Biochemist: What is the target, and where does the binder sit?

Structural biologist: It is a bacterial oxidative damage protection protein. The binder, a nanobody, sits against a patch of helices and neighboring loops. All structures and binding outcomes here are computed, not measured.

Biochemist: The target sequence is: MATLKCSRCGQEREAVTNVAFYTGDVKDKLMANACQVCWDEWIKMQIMIINEYRLNLMDPKTDEFLNKQVLAFFNLDGGAKQASVDYVPPEGAE

The starting nanobody is: QVQLQESGGGLVQTGGSLRLSCKASGRTRWIFWTAWSRQAPGKQREFVASINNLDESTYYSGSVKGRFTVSRDNAKETVYLQMNDLKPEDSAVYYCAADYNYDLSPYSEDYAYWGRGTQVTVSS

In silico complex, binder last:
């Protein structure tokens, strides 16, 4: 399958083929910049984030938060913005 | 919050094929599991097949394994059940189900959201 230079690991690897849970501009960025190996790592991290922060998957703020986190994980969150400061996760069991 | 609409049911002869569709609407982004179950008259609803949206792994009951295939089209918010080599004992109302709980057992019937069902009738 197609390869790309992954924006996270910097290596030329097979591109991700399916970015479950993401659509629109975020999906387009991920499909263009993420390798499958790093995508598998993100999926593990996403599950941990959902569980550790007790994220409410019915809440649109969770969508915004995870969009920001995946873009940050792949170094796609751009220049001078402060993405992570706009959302304080609910108090969790940590 | 999730609405599920099944379609594609009908009357088919033994040995025939049908493809069922389950269209999801509403808060569909975080659906981790989608499944098909069926219920024949006078019987309890039984598991048929499931698909995990995280890795697209699929699971089947023993009675349909090798004949039925579940698949997902993420862009259309639709899960399909391809039913081949149909037998009279496959006649039932087929239900689509969905759940946000990533920890669901692959063979679970304990789903939060259910469709209205679509009738499949296999004649001799």
């Amino acid at each position: 399958m197609a390869t790309l230079k992954c924006s996270r690991c910097g290596q030329e690897r097979e591109a991700v083929t399916n970015v479950a849970f993401y659509t629109g501009d975020v999906k387009d960025k991920l499909m263009a910049n993420a390798c499958q190996v790093c995508w598998d790592e993100w999926i593990k991290m996403q599950i941990m984030i959902i569980n550790e922060y007790r994220l409410n998957l019915m809440d649109p703020k969770t969508d915004e938060f995870l969009n920001k986190q995946v873009l940050a994980f792949f170094n796609l969150d751009g220049g001078a913005k402060q993405a992570s400061v706009d959302y304080v996760p609910p108090e969790g069991a940590e | 919050q999730v609405q599920l609409q099944e379609s594609g049911g009908g009357l088919v002869q033994t040995g025939g094929s049908l493809r069922l569709s389950c269209k999801a609407s509403g808060r569909t982004r975080w659906i981790f599991w989608t499944a098909w179950s069926r219920q024949a008259p006078g019987k309890q609803r039984e598991f048929v097949a499931s698909i995990n949206n995280l890795d697209e792994s699929t699971y089947y009951s023993g009675s349909v394994k090798g004949r039925f295939t579940v698949s997902r089209d993420n862009a259309k918010e639709t899960v399909y059940l391809q039913m081949n080599d149909l037998k009279p004992e496959d006649s039932a109302v087929y239900y689509c189900a969905a759940d946000y709980n990533y920890d669901l057992s692959p063979y679970s019937e304990d789903y939060a959201y259910w469709g209205r069902g679509t009738q499949v009738t296999v004649s001799s």

Which residues form the site?

Structural biologist: Numbering each chain sequentially, without an antibody scheme, the target offers hydrophobic F21, I43, I47, I50, L57 and M58, alongside polar N18, Q46 and N67 and acidic D63.

Biochemist: The starting design is our baseline. Its L54, in CDR2, rests against target F21 and I43. Is L54F a neutral change for binding?

Structural biologist: No, it's predicted to be detrimental. No reliable bound arrangement emerges, so I can only suspect that the ring is too bulky.

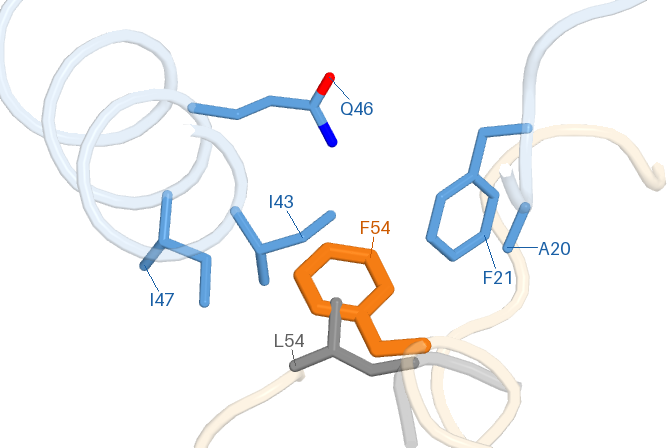
L54F near target A20, F21, I43, Q46 and I47, with the old side chain gray, the new one orange and target residues blue. Dashes in these pictures mark polar contacts in a single prediction; the text counts only contacts that most of the models share.

Biochemist: Binder Y100, in CDR3, lies against target M58. If Y100R were built, would it beat the baseline?

Structural biologist: Most likely yes, by the prediction, so it becomes the baseline. Arginine still meets M58, while binder L54 gains target I47 and binder R29 loses its salt bridge to target D63. A long, flexible side chain may follow M58 while keeping its charge in water.

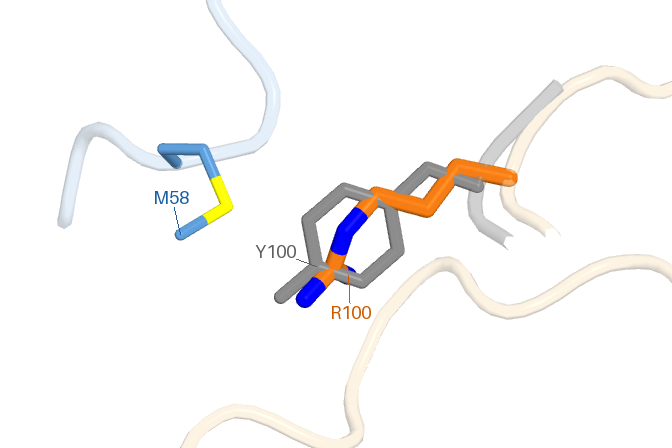
Y100R beside target M58.

Biochemist: Binder L54 now touches target F21, I43 and I47. Is L54F an upgrade on this baseline?

Structural biologist: No, it's a predicted downgrade, again without a dependable placement. That fits limited room here.

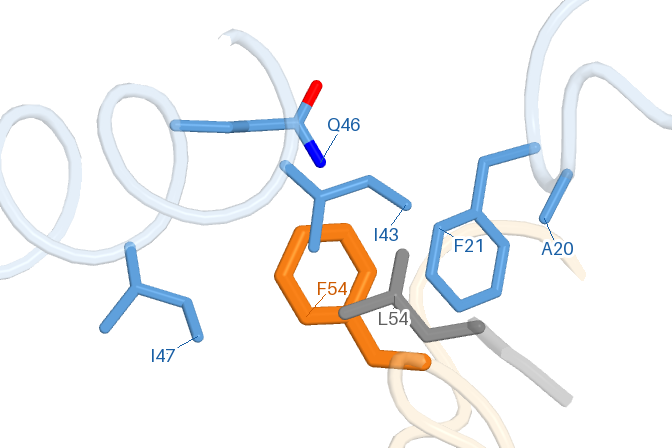
L54F near target F21, I43 and I47.

Biochemist: Take the same leucine, with the same partners. Tell me plainly whether L54S helps or harms.

Structural biologist: It helps predicted binding and carries forward. Serine keeps only target F21, but binder W30 gains target Y22 and binder R100 gains target L57. A smaller residue may let the surrounding loops settle closer.

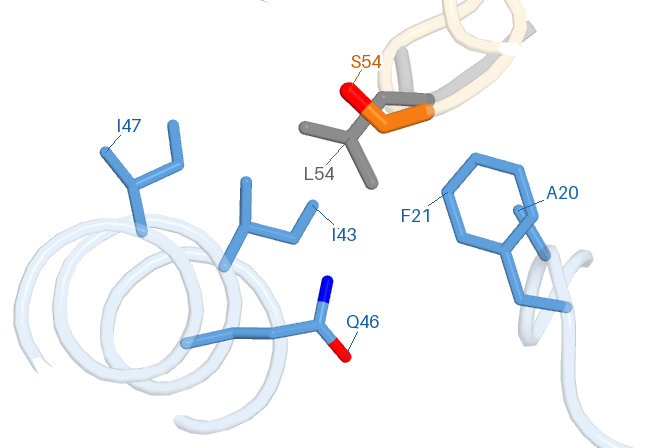
L54S near target F21, I43 and I47.

Biochemist: Binder W30, in CDR1, contacts target F21, Y22, Q46, L57 and L66 and hydrogen-bonds to D63. Binder E56, in CDR2, hydrogen-bonds to target N18. Does W30N with E56H do anything to binding?

Structural biologist: Yes, it greatly weakens predicted binding, leaving no trustworthy pose. Asparagine probably cannot fill the space of tryptophan's broad ring, though the mutations aren't separated.

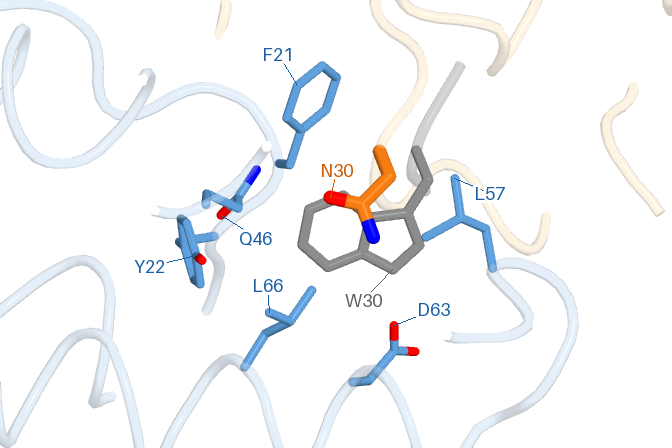
W30N among target F21, Y22, Q46, L57, D63 and L66.

Biochemist: In CDR1, I31 only grazes target F21, and T34 has no lasting target contact. Is I31L with T34N an improvement or a regression?

Structural biologist: A computed improvement, and both stay. Their own contacts are unchanged, while binder R27 gains a hydrogen bond to the backbone of target D59. The loop may shift subtly, but neither mutation can take individual credit.

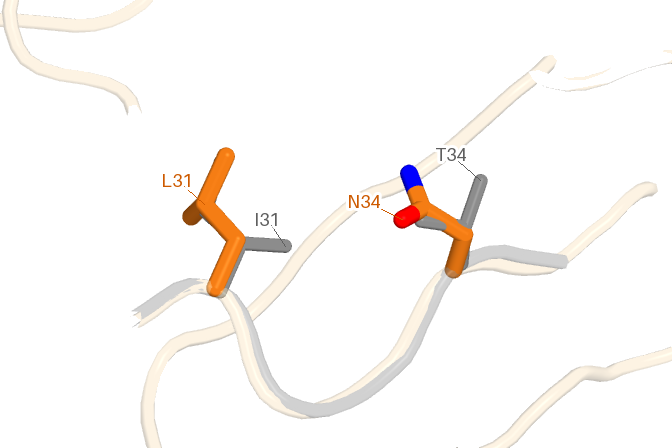
I31L and T34N, with no target residue close enough to draw.

Biochemist: In CDR2, N53 touches target F21, while E56 leans on and hydrogen-bonds to target N18. Is N53M with E56G neutral?

Structural biologist: No, it's predicted to be beneficial, giving a new baseline. M53 keeps the F21 contact, and G56 lets go of the target. Methionine may suit that aromatic ring better, though glycine could also help the loop bend.

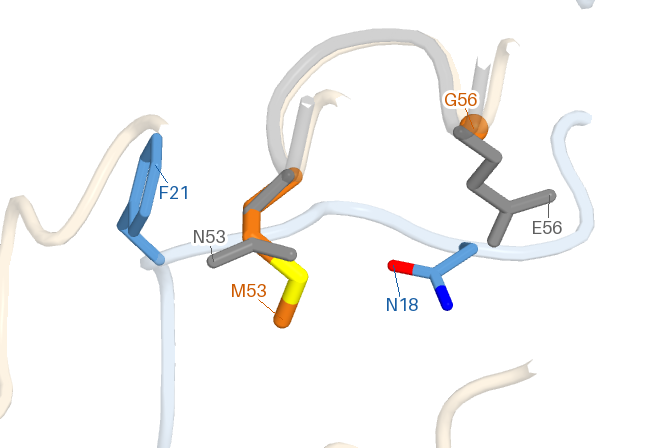
N53M and E56G with target N18 and F21.

Biochemist: Binder R100 lies against target L57 and M58. Would an R100F design beat the baseline?

Structural biologist: Probably not; it's expected to fall short. Phenylalanine keeps both partners, but binder F32 trades target I50 and L57 for I47, and binder S54 replaces M53 against target F21. The rigid ring may disturb packing elsewhere.

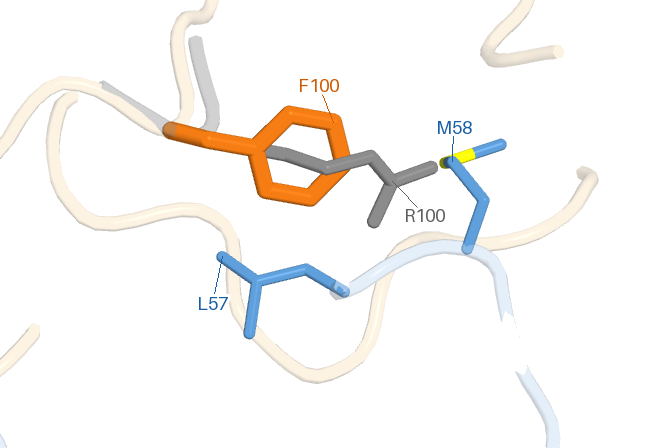
R100F beside target L57 and M58.

Biochemist: Binder F32, in CDR1, nestles against target F21, I50 and L57. Is F32Y an upgrade?

Structural biologist: No, a modelled downgrade. Tyrosine keeps F21 and hydrogen-bonds to target Q46, but loses I50 and L57. Binder R27 also loses its bond to the L57 backbone. Despite gains elsewhere, including a hydrogen bond from binder Y102 to target N51, the hydroxyl seems ill suited to this greasy spot.

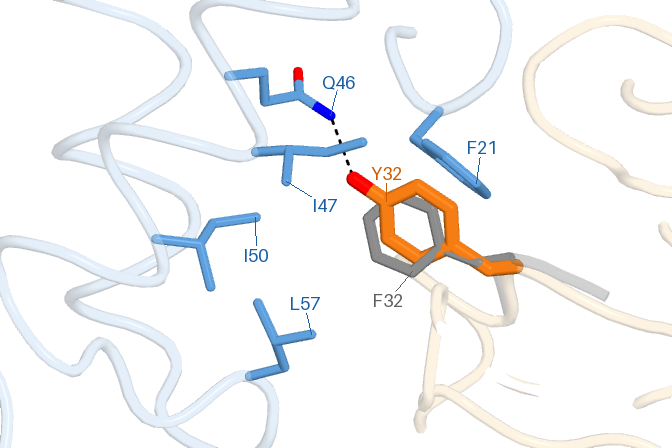
F32Y among target F21, Q46, I47, I50 and L57.

Biochemist: Binder R29, in CDR1, touches target F21, Y22 and D63, and hydrogen-bonds to N67 and the F21 backbone. F32 has the contacts I just gave. Does R29A with F32M help or harm?

Structural biologist: It harms predicted binding badly, and no convincing complex emerges. Losing arginine's hydrogen bonds, phenylalanine's flat surface, or both could explain it.

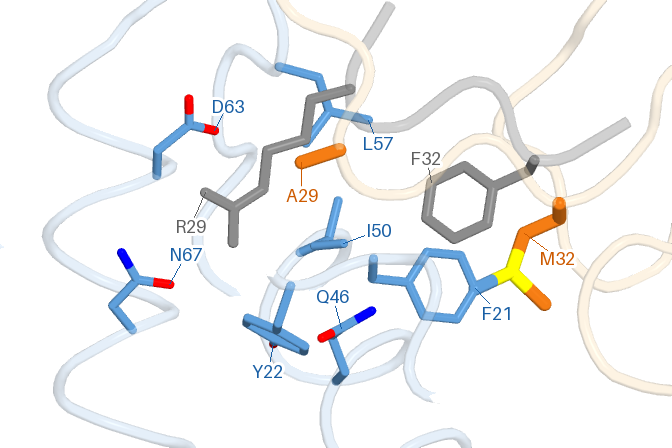
R29A and F32M among target F21, Y22, I50, L57, D63 and N67.

Biochemist: Binder D55, in CDR2, just brushes target I43. Does D55I do anything at all?

Structural biologist: Not really; it's predicted to be neutral, so D55 stays. Isoleucine does settle against I43, but the added contact brings no evident benefit.

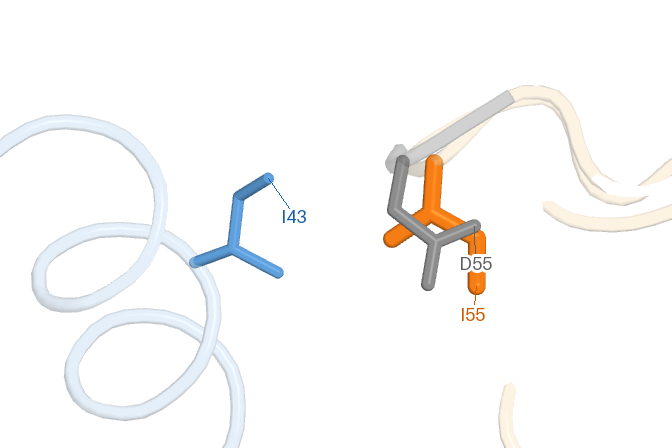
D55I beside target I43.

Biochemist: Back to binder R100, on target L57 and M58. Is R100L an improvement or a regression?

Structural biologist: A large predicted regression. Leucine holds only L57, binder W30 loses target Y22, and binder F32 loses target I50 and L57. The shorter, branched chain probably lacks arginine's reach.

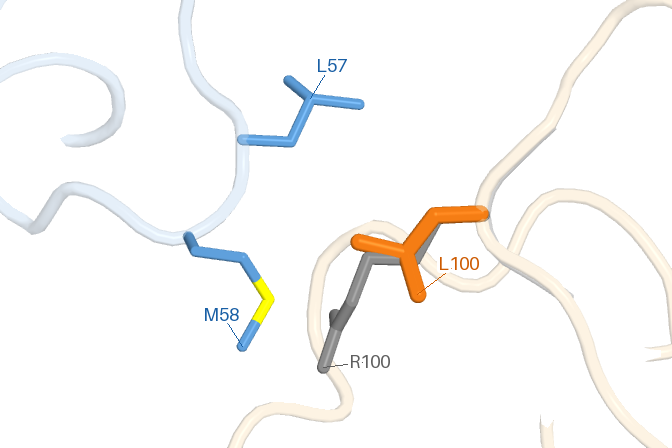
R100L beside target L57 and M58.

Biochemist: Binder R27, in CDR1, touches target M58, hydrogen-bonds to the L57 backbone and forms a salt bridge with D63. Is R27Y neutral?

Structural biologist: No, it's computed to be detrimental. Tyrosine keeps M58 and hydrogen-bonds to D63, but the charge pairing and backbone bond disappear, which likely explains the cost. Binder framework residue N74 also trades its hydrogen bond to the target A20 backbone for simple contact.

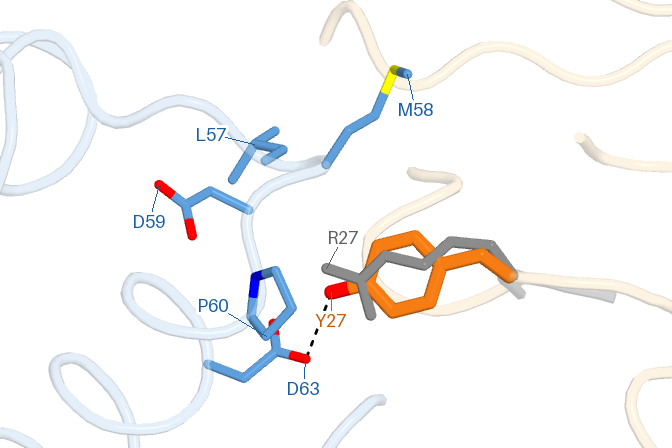
R27Y near target L57, M58, D59, P60 and D63.

Biochemist: R100Y restores the original tyrosine where arginine meets target L57 and M58. Would that design beat the baseline?

Structural biologist: Probably not; it's predicted to fall far short. Both contacts persist and binder Y102 gains a hydrogen bond to target N51, but binder F32 and M53 lose the same partners as with R100F. Again, a ring here seems to unsettle the other loops.

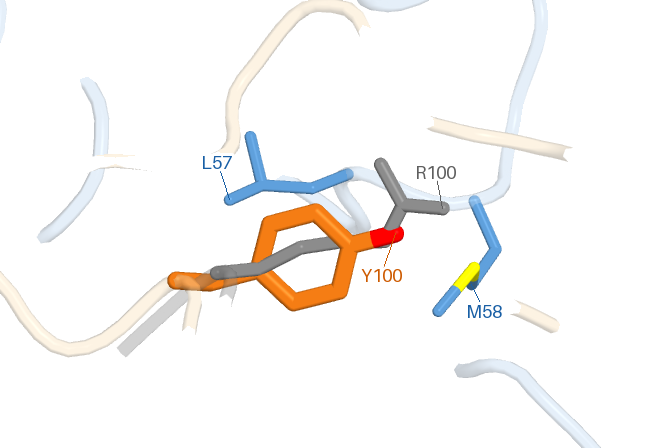
R100Y beside target L57 and M58.

Biochemist: Binder M53 rests on target F21, and binder R100 on target L57 and M58. Is M53N with R100F an upgrade?

Structural biologist: No, a steep predicted downgrade. Both positions keep their partners, but binder F32 loses target L57, and binder N74 loses a hydrogen bond to target N18. The drop exceeds that of R100F alone, suggesting that methionine at 53 contributes.

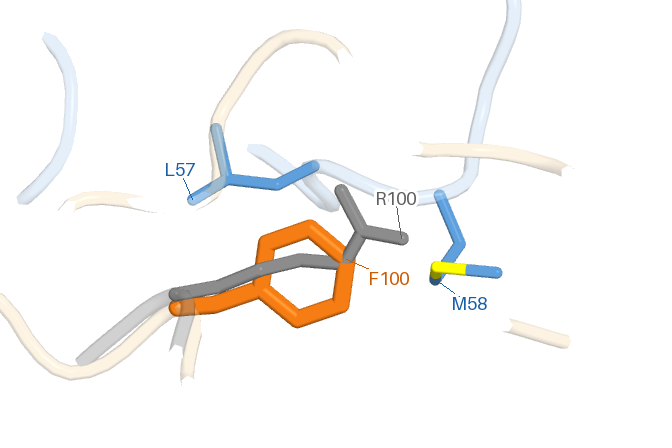
R100F beside target L57 and M58.

Biochemist: Binder L31 hardly reaches target F21. Plainly, does L31Q help or harm?

Structural biologist: It harms predicted binding severely. Glutamine grazes F21 just as lightly, so the contacts don't explain it. Perhaps a hydrophobic residue here supports the shape of CDR1.

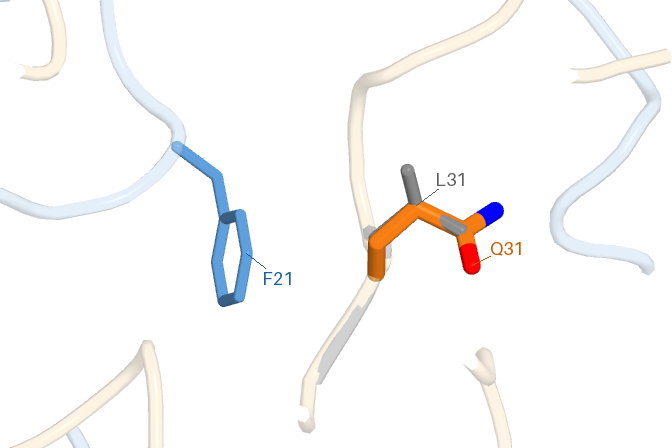
L31Q near target F21.

Biochemist: Which design is best overall?

Structural biologist: The one carrying I31L, T34N, N53M, L54S, E56G and Y100R. It is predicted to bind far better than the start, with a confidently modelled interface. Its sequence is: QVQLQESGGGLVQTGGSLRLSCKASGRTRWLFWNAWSRQAPGKQREFVASINMSDGSTYYSGSVKGRFTVSRDNAKETVYLQMNDLKPEDSAVYYCAADRNYDLSPYSEDYAYWGRGTQVTVSS

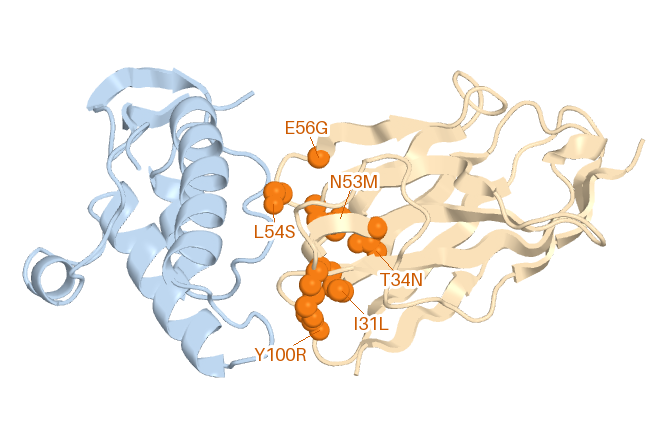
The whole final complex, target pale blue and binder pale orange, with side chains that differ from the start as orange spheres.

Biochemist: So what does this target want from a binder?

Structural biologist: The predictions favor an interface carried by CDR1. Binder R27 pairs with target D63, R29 hydrogen-bonds to target N67 and the F21 backbone, and W30 and F32 cover the hydrophobic surface around target F21 and L57. The evidence for R29 and W30 comes from their contacts and from paired mutations only.

Around that core, they favor methionine at binder position 53 against target F21, a small residue at 54, where serine ends up against target I43, and long, flexible arginine at 100 along target L57 and M58. They disfavor phenylalanine at 54, tyrosine at 27 or 32, a ring or leucine at 100, and polar glutamine in place of leucine at 31, even though that position scarcely meets the target.